The target is phosphatidylethanolamine/phosphatidyl-N-methylethanolamine N-methyltransferase from Betaproteobacteria, possibly a single domain of it.

Target sequence: MPPPDSRHGAGGSRAAQDLVVDSKALQGAGARDSWRTLSGATDRDRARAARDALADTFFAHFLRAPALVGGIVPSSRVLARAMSRHATGYDAIVELGAGGGSITRWLAADHPRAALTVIERSPEMARRLARAWPRAHVHHGCVHERAECLESLPARTVAVSSLPFRSLPADLAHATIAVIERFLLGHRGRSLVQYSYGLREPFAFGSTALAWRRAERVWRNVPPAIVWIAEQAVEGR

Starting nanobody, numbered sequentially along the chain: EVQLVESGGGVVQPGGSLRLSCVASRIIFRLDSAAWYRQTPGNQRDWLATIVIKDIISYADSVKGRFTVSRDNAKNTVYLQMNSLRPEDTALYYCRDLRNGYWGQGTLVTVSS

The predicted pose of the binder on its target:
Amino acid sequence: MPPPDSRHGAGGSRAAQDLVVDSKALQGAGARDSWRTLSGATDRDRARAARDALADTFFAHFLRAPALVGGIVPSSRVLARAMSRHATGYDAIVELGAGGGSITRWLAADHPRAALTVIERSPEMARRLARAWPRAHVHHGCVHERAECLESLPARTVAVSSLPFRSLPADLAHATIAVIERFLLGHRGRSLVQYSYGLREPFAFGSTALAWRRAERVWRNVPPAIVWIAEQAVEGR
Amino acid sequence: EVQLVESGGGVVQPGGSLRLSCVASRIIFRLDSAAWYRQTPGNQRDWLATIVIKDIISYADSVKGRFTVSRDNAKNTVYLQMNSLRPEDTALYYCRDLRNGYWGQGTLVTVSS
């Protein structure tokens, strides 16, 4: 587990069996102190540079080989900001399929106190995301493999998804939807933010206890998009 | 190389039942998430059911209520229990591993009088 993966709770109450302080460490360990001495503005600069490089890398891969990035289309700034706006007021955010981080950057910037978890299928993109947002908990893998991760999140967690359900193979789409359903049904305070370009709901739930609502129309996106929110249905409705 | 091995296919009369099995050829490869498909000649494979970790299961409308997916972790095996079989269920049945996308060779099910 890399030390820079600031598991915010890392130093926290875990009494951190934390990194055994390499007490008495020699000059090699002093290098760790040197990094800390340089870390202030330099860490922010490195993270910003990593985010810029990630965006460039993802865009180049998308243009050459969309399949390499899982078919995820880069989100426009307007759409990404709209998605982030609907993640307000939660203790935690989990992003499903981050790609080049076009939405990730706004989630991190707009919700600095929320715990941010990112699930990304591409191992290369996952590594780059972890460098770009060191305080995020980045998991390499598919959403359907991460049911336990989602179950462990706080009760007031919002999932934010840019997954291309219409393009996924049927087994992956249904597996992913089933895991999302379990997440949403696990606590009433949970929701899913997903966009679509079509007029219909992003996908159908198997459970009648879950419902979609349109949260916002994003007209300044090409093509125009709709931001949808799914949550447990209100009783009697 | 990992291969998925389906078994349990055969000939059965309408209304009958069969249980298909799917296991990975290599013991260290966990079959945690799997899907069942079927294919008739000249057509694409049709998705039937998916089981993922924590036994989260989905079914296609065409088989819901008649087919049941299950898993035996001790045997590293995923099952498809097919009940109330119809002639339209005659097909080559495939298992797919969701993590890596491996396919098996298929097992033939024939429903005929």
């Amino acid at each position: 587990m890399p030390p820079p993966d600031s598991r915010h709770g890392a130093g926290g109450s875990r009494a951190a069996q934390d990194l055994v302080v390499d007490s008495k460490a020699l000059q090699g360990a002093g290098a760790r102190d040197s990094w800390r001495t340089l870390s202030g503005a330099t860490d922010r600069d490195r993270a910003r540079a990593a985010r810029d490089a990630l965006a460039d890398t993802f865009f180049a891969h998308f243009l050459r080989a969309p399949a390499l990035v899982g078919g995820i289309v880069p989100s426009s700034r307007v759409l990404a900001r709209a998605m982030s706006r609907h993640a307000t007021g939660y203790d935690a955010i989990v992003e499903l399929g981050a790609g080049g981080g076009s939405i990730t950057r706004w989630l991190a910037a707009d919700h600095p106190r929320a715990a941010l978890t990112v699930i990304e299928r591409s191992p290369e993109m996952a590594r780059r995301l972890a460098r770009a947002w060191p305080r995020a908990h980045v998991h390499h893998g598919c959403v359907h493999e991460r049911a336990e991760c989602l179950e462990s999140l706080p009760a007031r967690t919002v999932a934010v998804s840019s997954l291309p359900f219409r393009s996924l193979p049927a087994d992956l789409a249904h597996a992913t939807i089933a895991v999302i359903e379990r997440f949403l049904l696990g606590h009433r305070g949970r929701s899913l933010v997903q966009y679509s370009y079509g007029l219909r709901e992003p996908f159908a739930f198997g459970s009648t206890a879950l419902a979609w609502r349109r949260a916002e129309r994003v007209w300044r996106n090409v093509p125009p998009a709709i931001v949808w929110i799914a949550e447990q249905a209100v009783e009697g409705r | 190389e990992v291969q998925l091995v389906e078994s349990g296919g055969g000939v059965v009369q309408p209304g009958g039942s069969l249980r298909l099995s799917c296991v990975a050829s290599r013991i260290i490869f966990r079959l945690d998430s799997a899907a069942w498909y079927r294919q008739t000649p000249g057509n694409q494979r049709d998705w039937l059911a998916t089981i993922v970790i924590k036994d989260i299961i989905s079914y296609a409308d065409s088989v819901k209520g008649r087919f049941t997916v299950s898993r035996d972790n001790a045997k590293n095996t995923v099952y498809l229990q097919m009940n109330s079989l119809r002639p339209e269920d005659t097909a080559l049945y495939y298992c797919r591993d969701l993590r890596n996308g491996y396919w098996g060779q298929g097992t033939l099910v024939t429903v005929s009088s």

All structures and effects on binding are computed predictions, not measurements.

In the first trial, introducing A35V+I53N is predicted to impair binding severely. In the starting binder, Ala35 in CDR1 rests against target Asp171, and Ile53 in CDR2 grazes target His144 and Ala147. The variant cannot be placed reliably on the target. Valine may crowd Asp171, but the two changes cannot be separated.

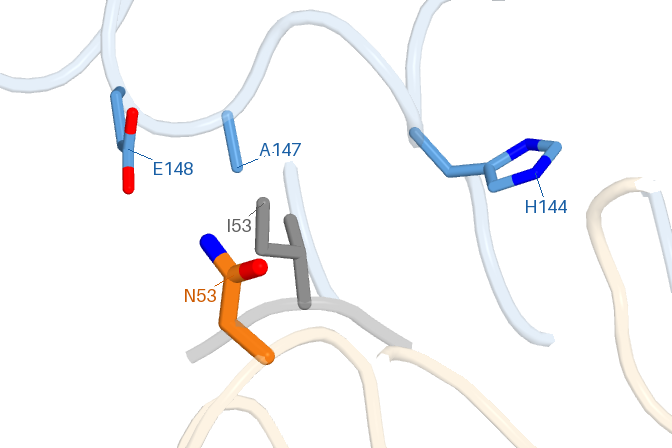
I53N beside target His144, Ala147 and Glu148, with the old side chain gray, the new one orange and target residues blue. Each close-up shows one of several predicted models, with close polar atoms joined by dashes; some don't hold up in repeat predictions, and the text doesn't count them.

S33Y+I56V seems, in the prediction, to hurt binding badly. Binder Ser33 in CDR1 lightly brushes target His144, while Ile56 in CDR2 lies against helical target residues Ala178, Val179 and Arg182. The variant's placement is uncertain, so either the bulk of tyrosine or the shorter reach of valine could be responsible.

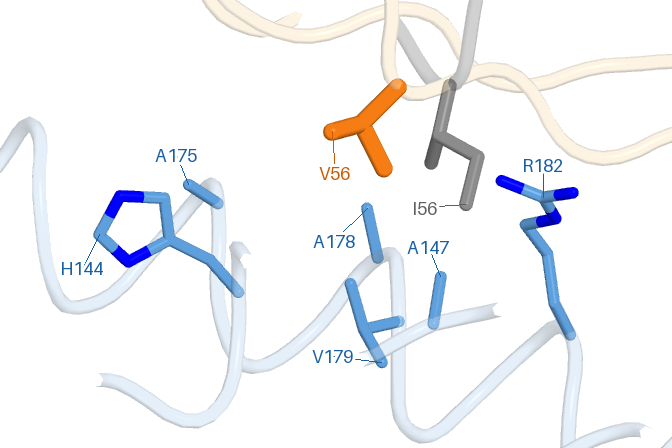
I56V with target Ala178, Val179 and Arg182.

The A35S+R99Y variant is modelled as an impaired binder, again without a dependable position on the target. Serine adds a hydroxyl where binder Ala35 meets target Asp171. Tyrosine removes the charge with which binder Arg99, in CDR3, forms a salt bridge to target Glu145. Either could be costly.

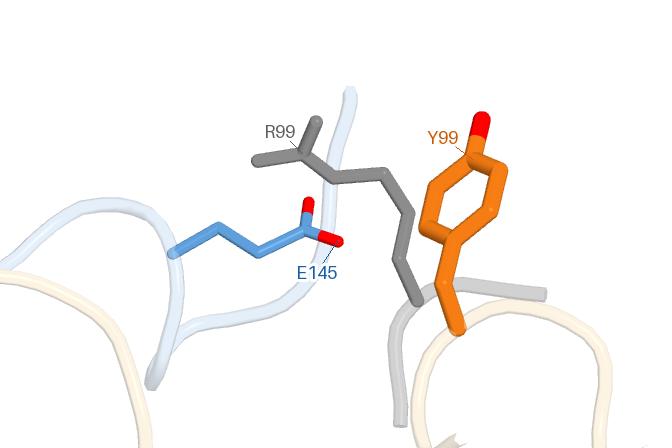
R99Y with target Glu145.

L98K gives a large loss in predicted affinity. Binder Leu98 in CDR3 nestles against target His144, Asp171 and Leu172, whereas the lysine variant has no reliable bound arrangement. Despite the nearby aspartate, this spot probably needs a nonpolar side chain, since burying a charge is expensive. The starting design remains the running best.

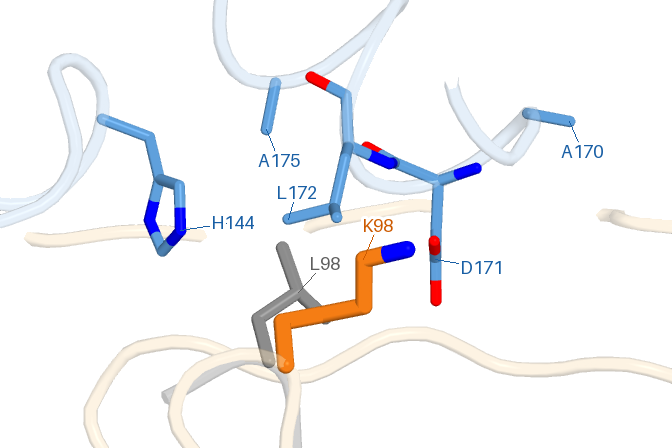
L98K, laid onto the earlier design's pose, with target His144, Asp171 and Leu172.

With D32K+T50N, binding is predicted to improve greatly. In CDR2, binder Thr50 leans on target Ala175, whereas Asn50 lies against target Asp171 and hydrogen-bonds to its backbone. Binder position 32 makes no lasting contact with either side chain, and binder Lys54 loses its backbone hydrogen bond to target Arg182. The new bond to Asp171 is a plausible cause, although the charge reversal at position 32 may contribute. Both changes enter the running best.

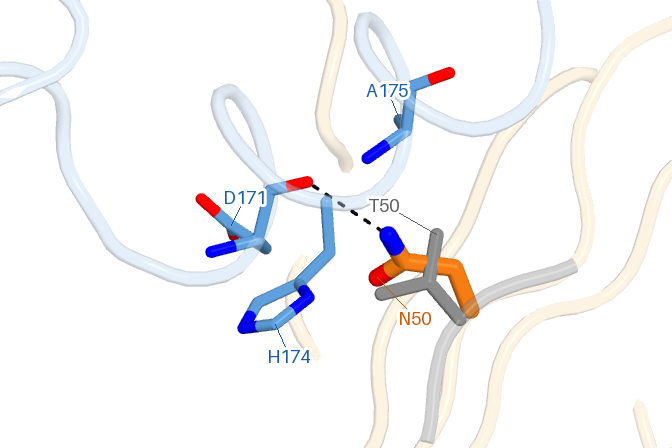
T50N with target Asp171, His174 and Ala175.

R96K+L98I appears to help modelled binding. In CDR3, binder Lys96 preserves the arginine's salt bridge to target Asp171, and Ile98 meets the same target residues as leucine: His144, Asp171 and Leu172. The binder shifts, bringing its Val52 against target His144. These conservative changes may refine the fit, though neither can be credited alone. Both are carried forward.

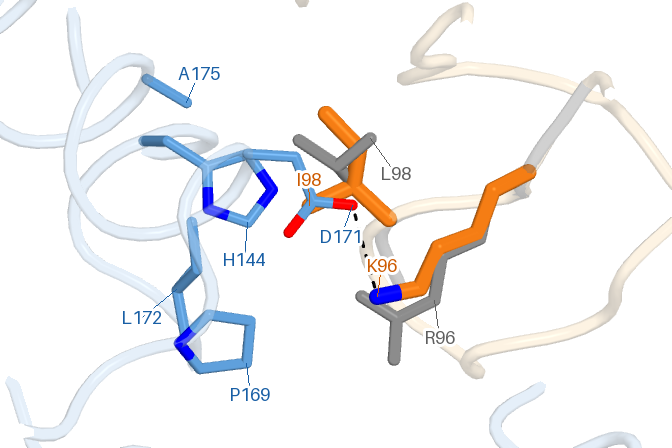
R96K+L98I with target His144, Asp171 and Leu172, the old binder laid onto the new pose.

The R99F variant is predicted to be a weaker binder than the running best. Binder Phe99 lies against target Cys142 and Glu145 as the binder moves, but it cannot form the arginine's salt bridge to Glu145. Nonpolar contact apparently does not replace the charge pair, consistent with the earlier variant carrying tyrosine here.

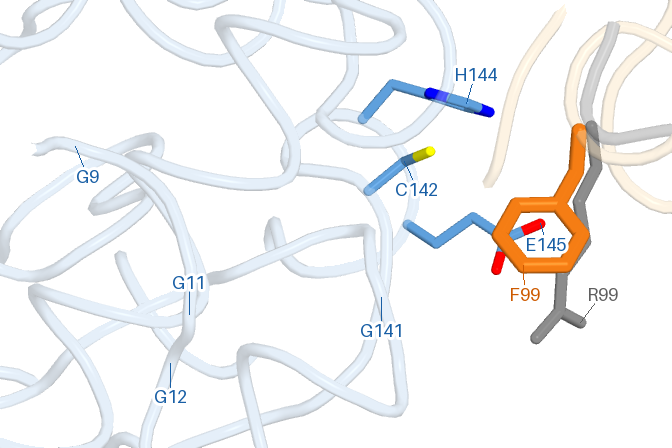
R99F with target Cys142, His144 and Glu145.

S33H brings a loss in computed affinity. Binder Ser33 only skims target His144 and Glu145, whereas histidine presses against both and the binder repositions. More contact is not necessarily better: the ring may displace the binder from a preferable fit against this target loop.

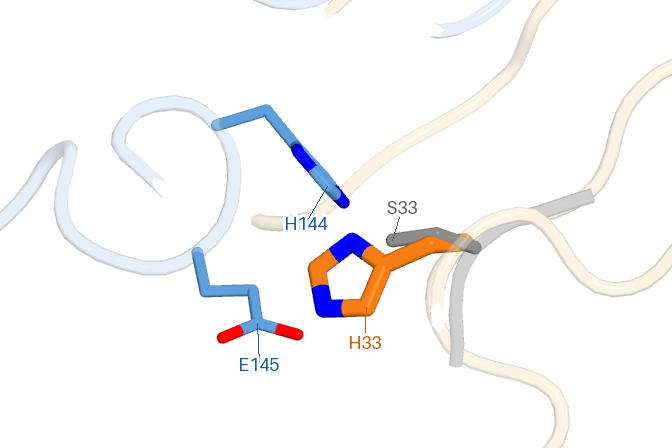
S33H with target His144 and Glu145.

Introducing N100H leaves predicted binding about the same. Binder Asn100 in CDR3 grazes target Gly9, and histidine instead grazes target His8. Such marginal contacts near the target's N-terminus probably contribute little, and the change is not kept.

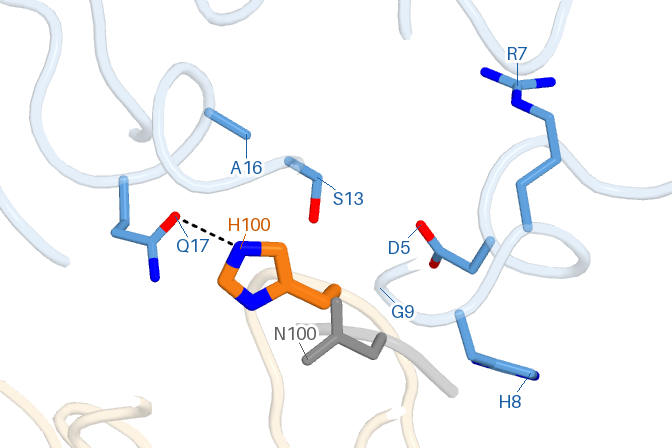
N100H near target His8 and Gly9.

I53P seems to help binding in the model. Binder Pro53 rests on target Glu145, as isoleucine does in the running best, but the binder settles differently. Its Ser33 now lies against Glu145 and hydrogen-bonds to it, while its Lys54 loses contact with target Glu148. Proline restricts the backbone and may hold CDR2 in a shape that suits this arrangement. The variant becomes the running best.

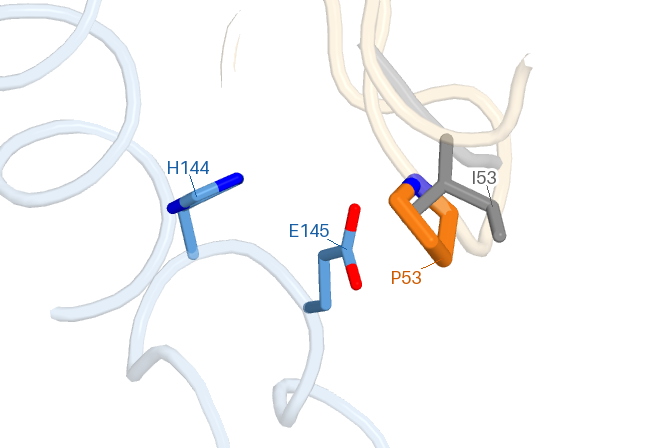
I53P with target His144 and Glu145.

The F29Y+N100D variant is predicted to be a roughly equivalent binder. Neither binder position 29 in CDR1 nor position 100 in CDR3 holds a persistent target contact before or after, so the added hydroxyl and negative charge probably have no partner. Neither change is retained.

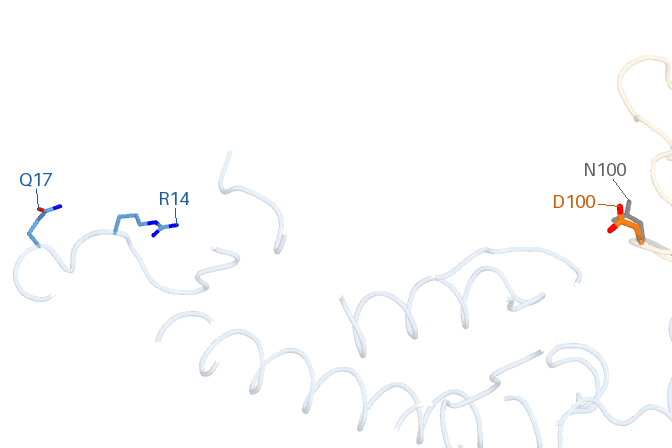
N100D with target Arg14 and Gln17.

I28Q+Y102Q produces essentially no change in expected affinity. Binder Ile28 in CDR1 and Tyr102 in CDR3 have no sustained contact with the target, and neither do the glutamines replacing them. The running best stands.

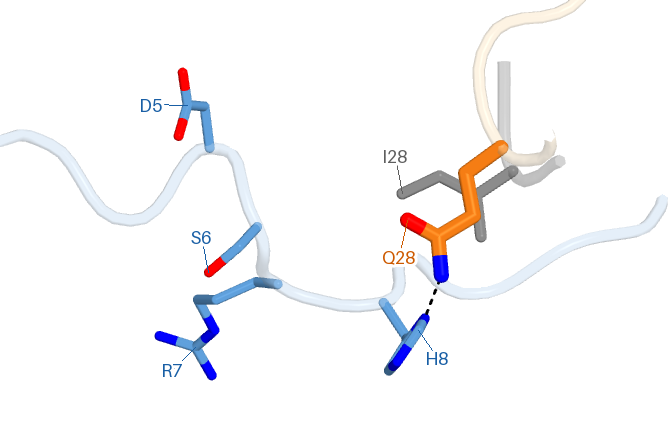
I28Q with target Asp5, Ser6, Arg7 and His8.

If S33N is introduced, the prediction is impaired binding. In the running best, binder Ser33 hydrogen-bonds to target His144 and Glu145. Asparagine keeps both bonds but leans on His144 instead of Glu145. The contacts do not clearly explain the loss, although the variants with tyrosine, histidine and asparagine here together suggest little room beyond serine.

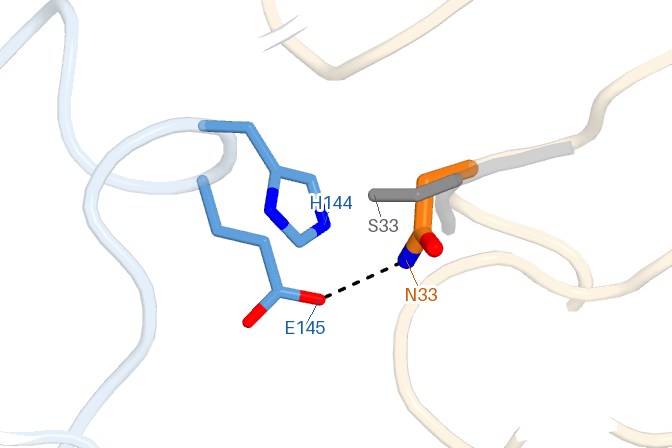
S33N with target His144 and Glu145.

I28R+F29W seems not to matter for predicted binding. These binder CDR1 positions form no stable target contacts with the old side chains or the new, which probably explains why added charge and a larger ring make little difference. The changes are not adopted.

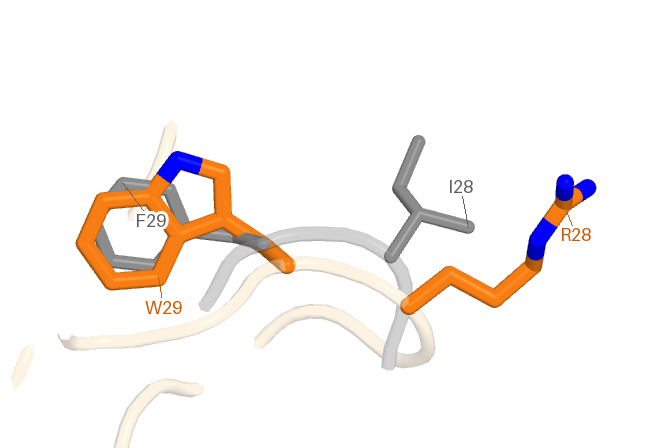
I28R+F29W, the old binder laid onto the new pose, with no target residue close enough to be drawn.

The best design overall carries D32K+T50N+I53P+R96K+L98I. It is predicted to bind far better than the starting nanobody, and its interface is modelled with confidence.

Final sequence: EVQLVESGGGVVQPGGSLRLSCVASRIIFRLKSAAWYRQTPGNQRDWLANIVPKDIISYADSVKGRFTVSRDNAKNTVYLQMNSLRPEDTALYYCKDIRNGYWGQGTLVTVSS

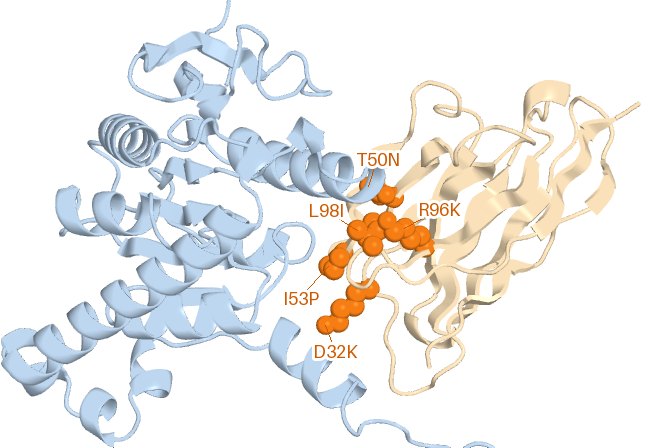
The whole final complex, with the target pale blue, the binder pale orange and side chains that differ from the start as orange spheres.

The predictions favor a binder that surrounds the target's helical Asp171 with complementary groups: a positive charge from Lys96, hydrogen bonds from Asn50 and framework Tyr37, and a small neighbor in Ala35. Around this center they favor largely nonpolar side chains. Binder Ile98 covers target His144 and Leu172, framework Trp47 meets target Ala170 and His174, and Ile56 lies along target Ala178, Val179 and Arg182. Tyr37 and Trp47 are never varied, so their importance is inferred from contacts alone.

At the target's His144–Glu145 loop, the predictions favor a small hydrogen-bonding serine at binder position 33, proline at 53 beside Val52, and arginine at 99. That arginine pairs with target Glu145 and hydrogen-bonds to target Arg121 through a backbone contact. They disfavor lysine at binder position 98, aromatic rings at 99 and larger residues at 33. Replacing binder Ala35 also looks risky, though it is tested only alongside other changes. The changes tried at binder positions 28, 29, 100 and 102 offer no predicted gain.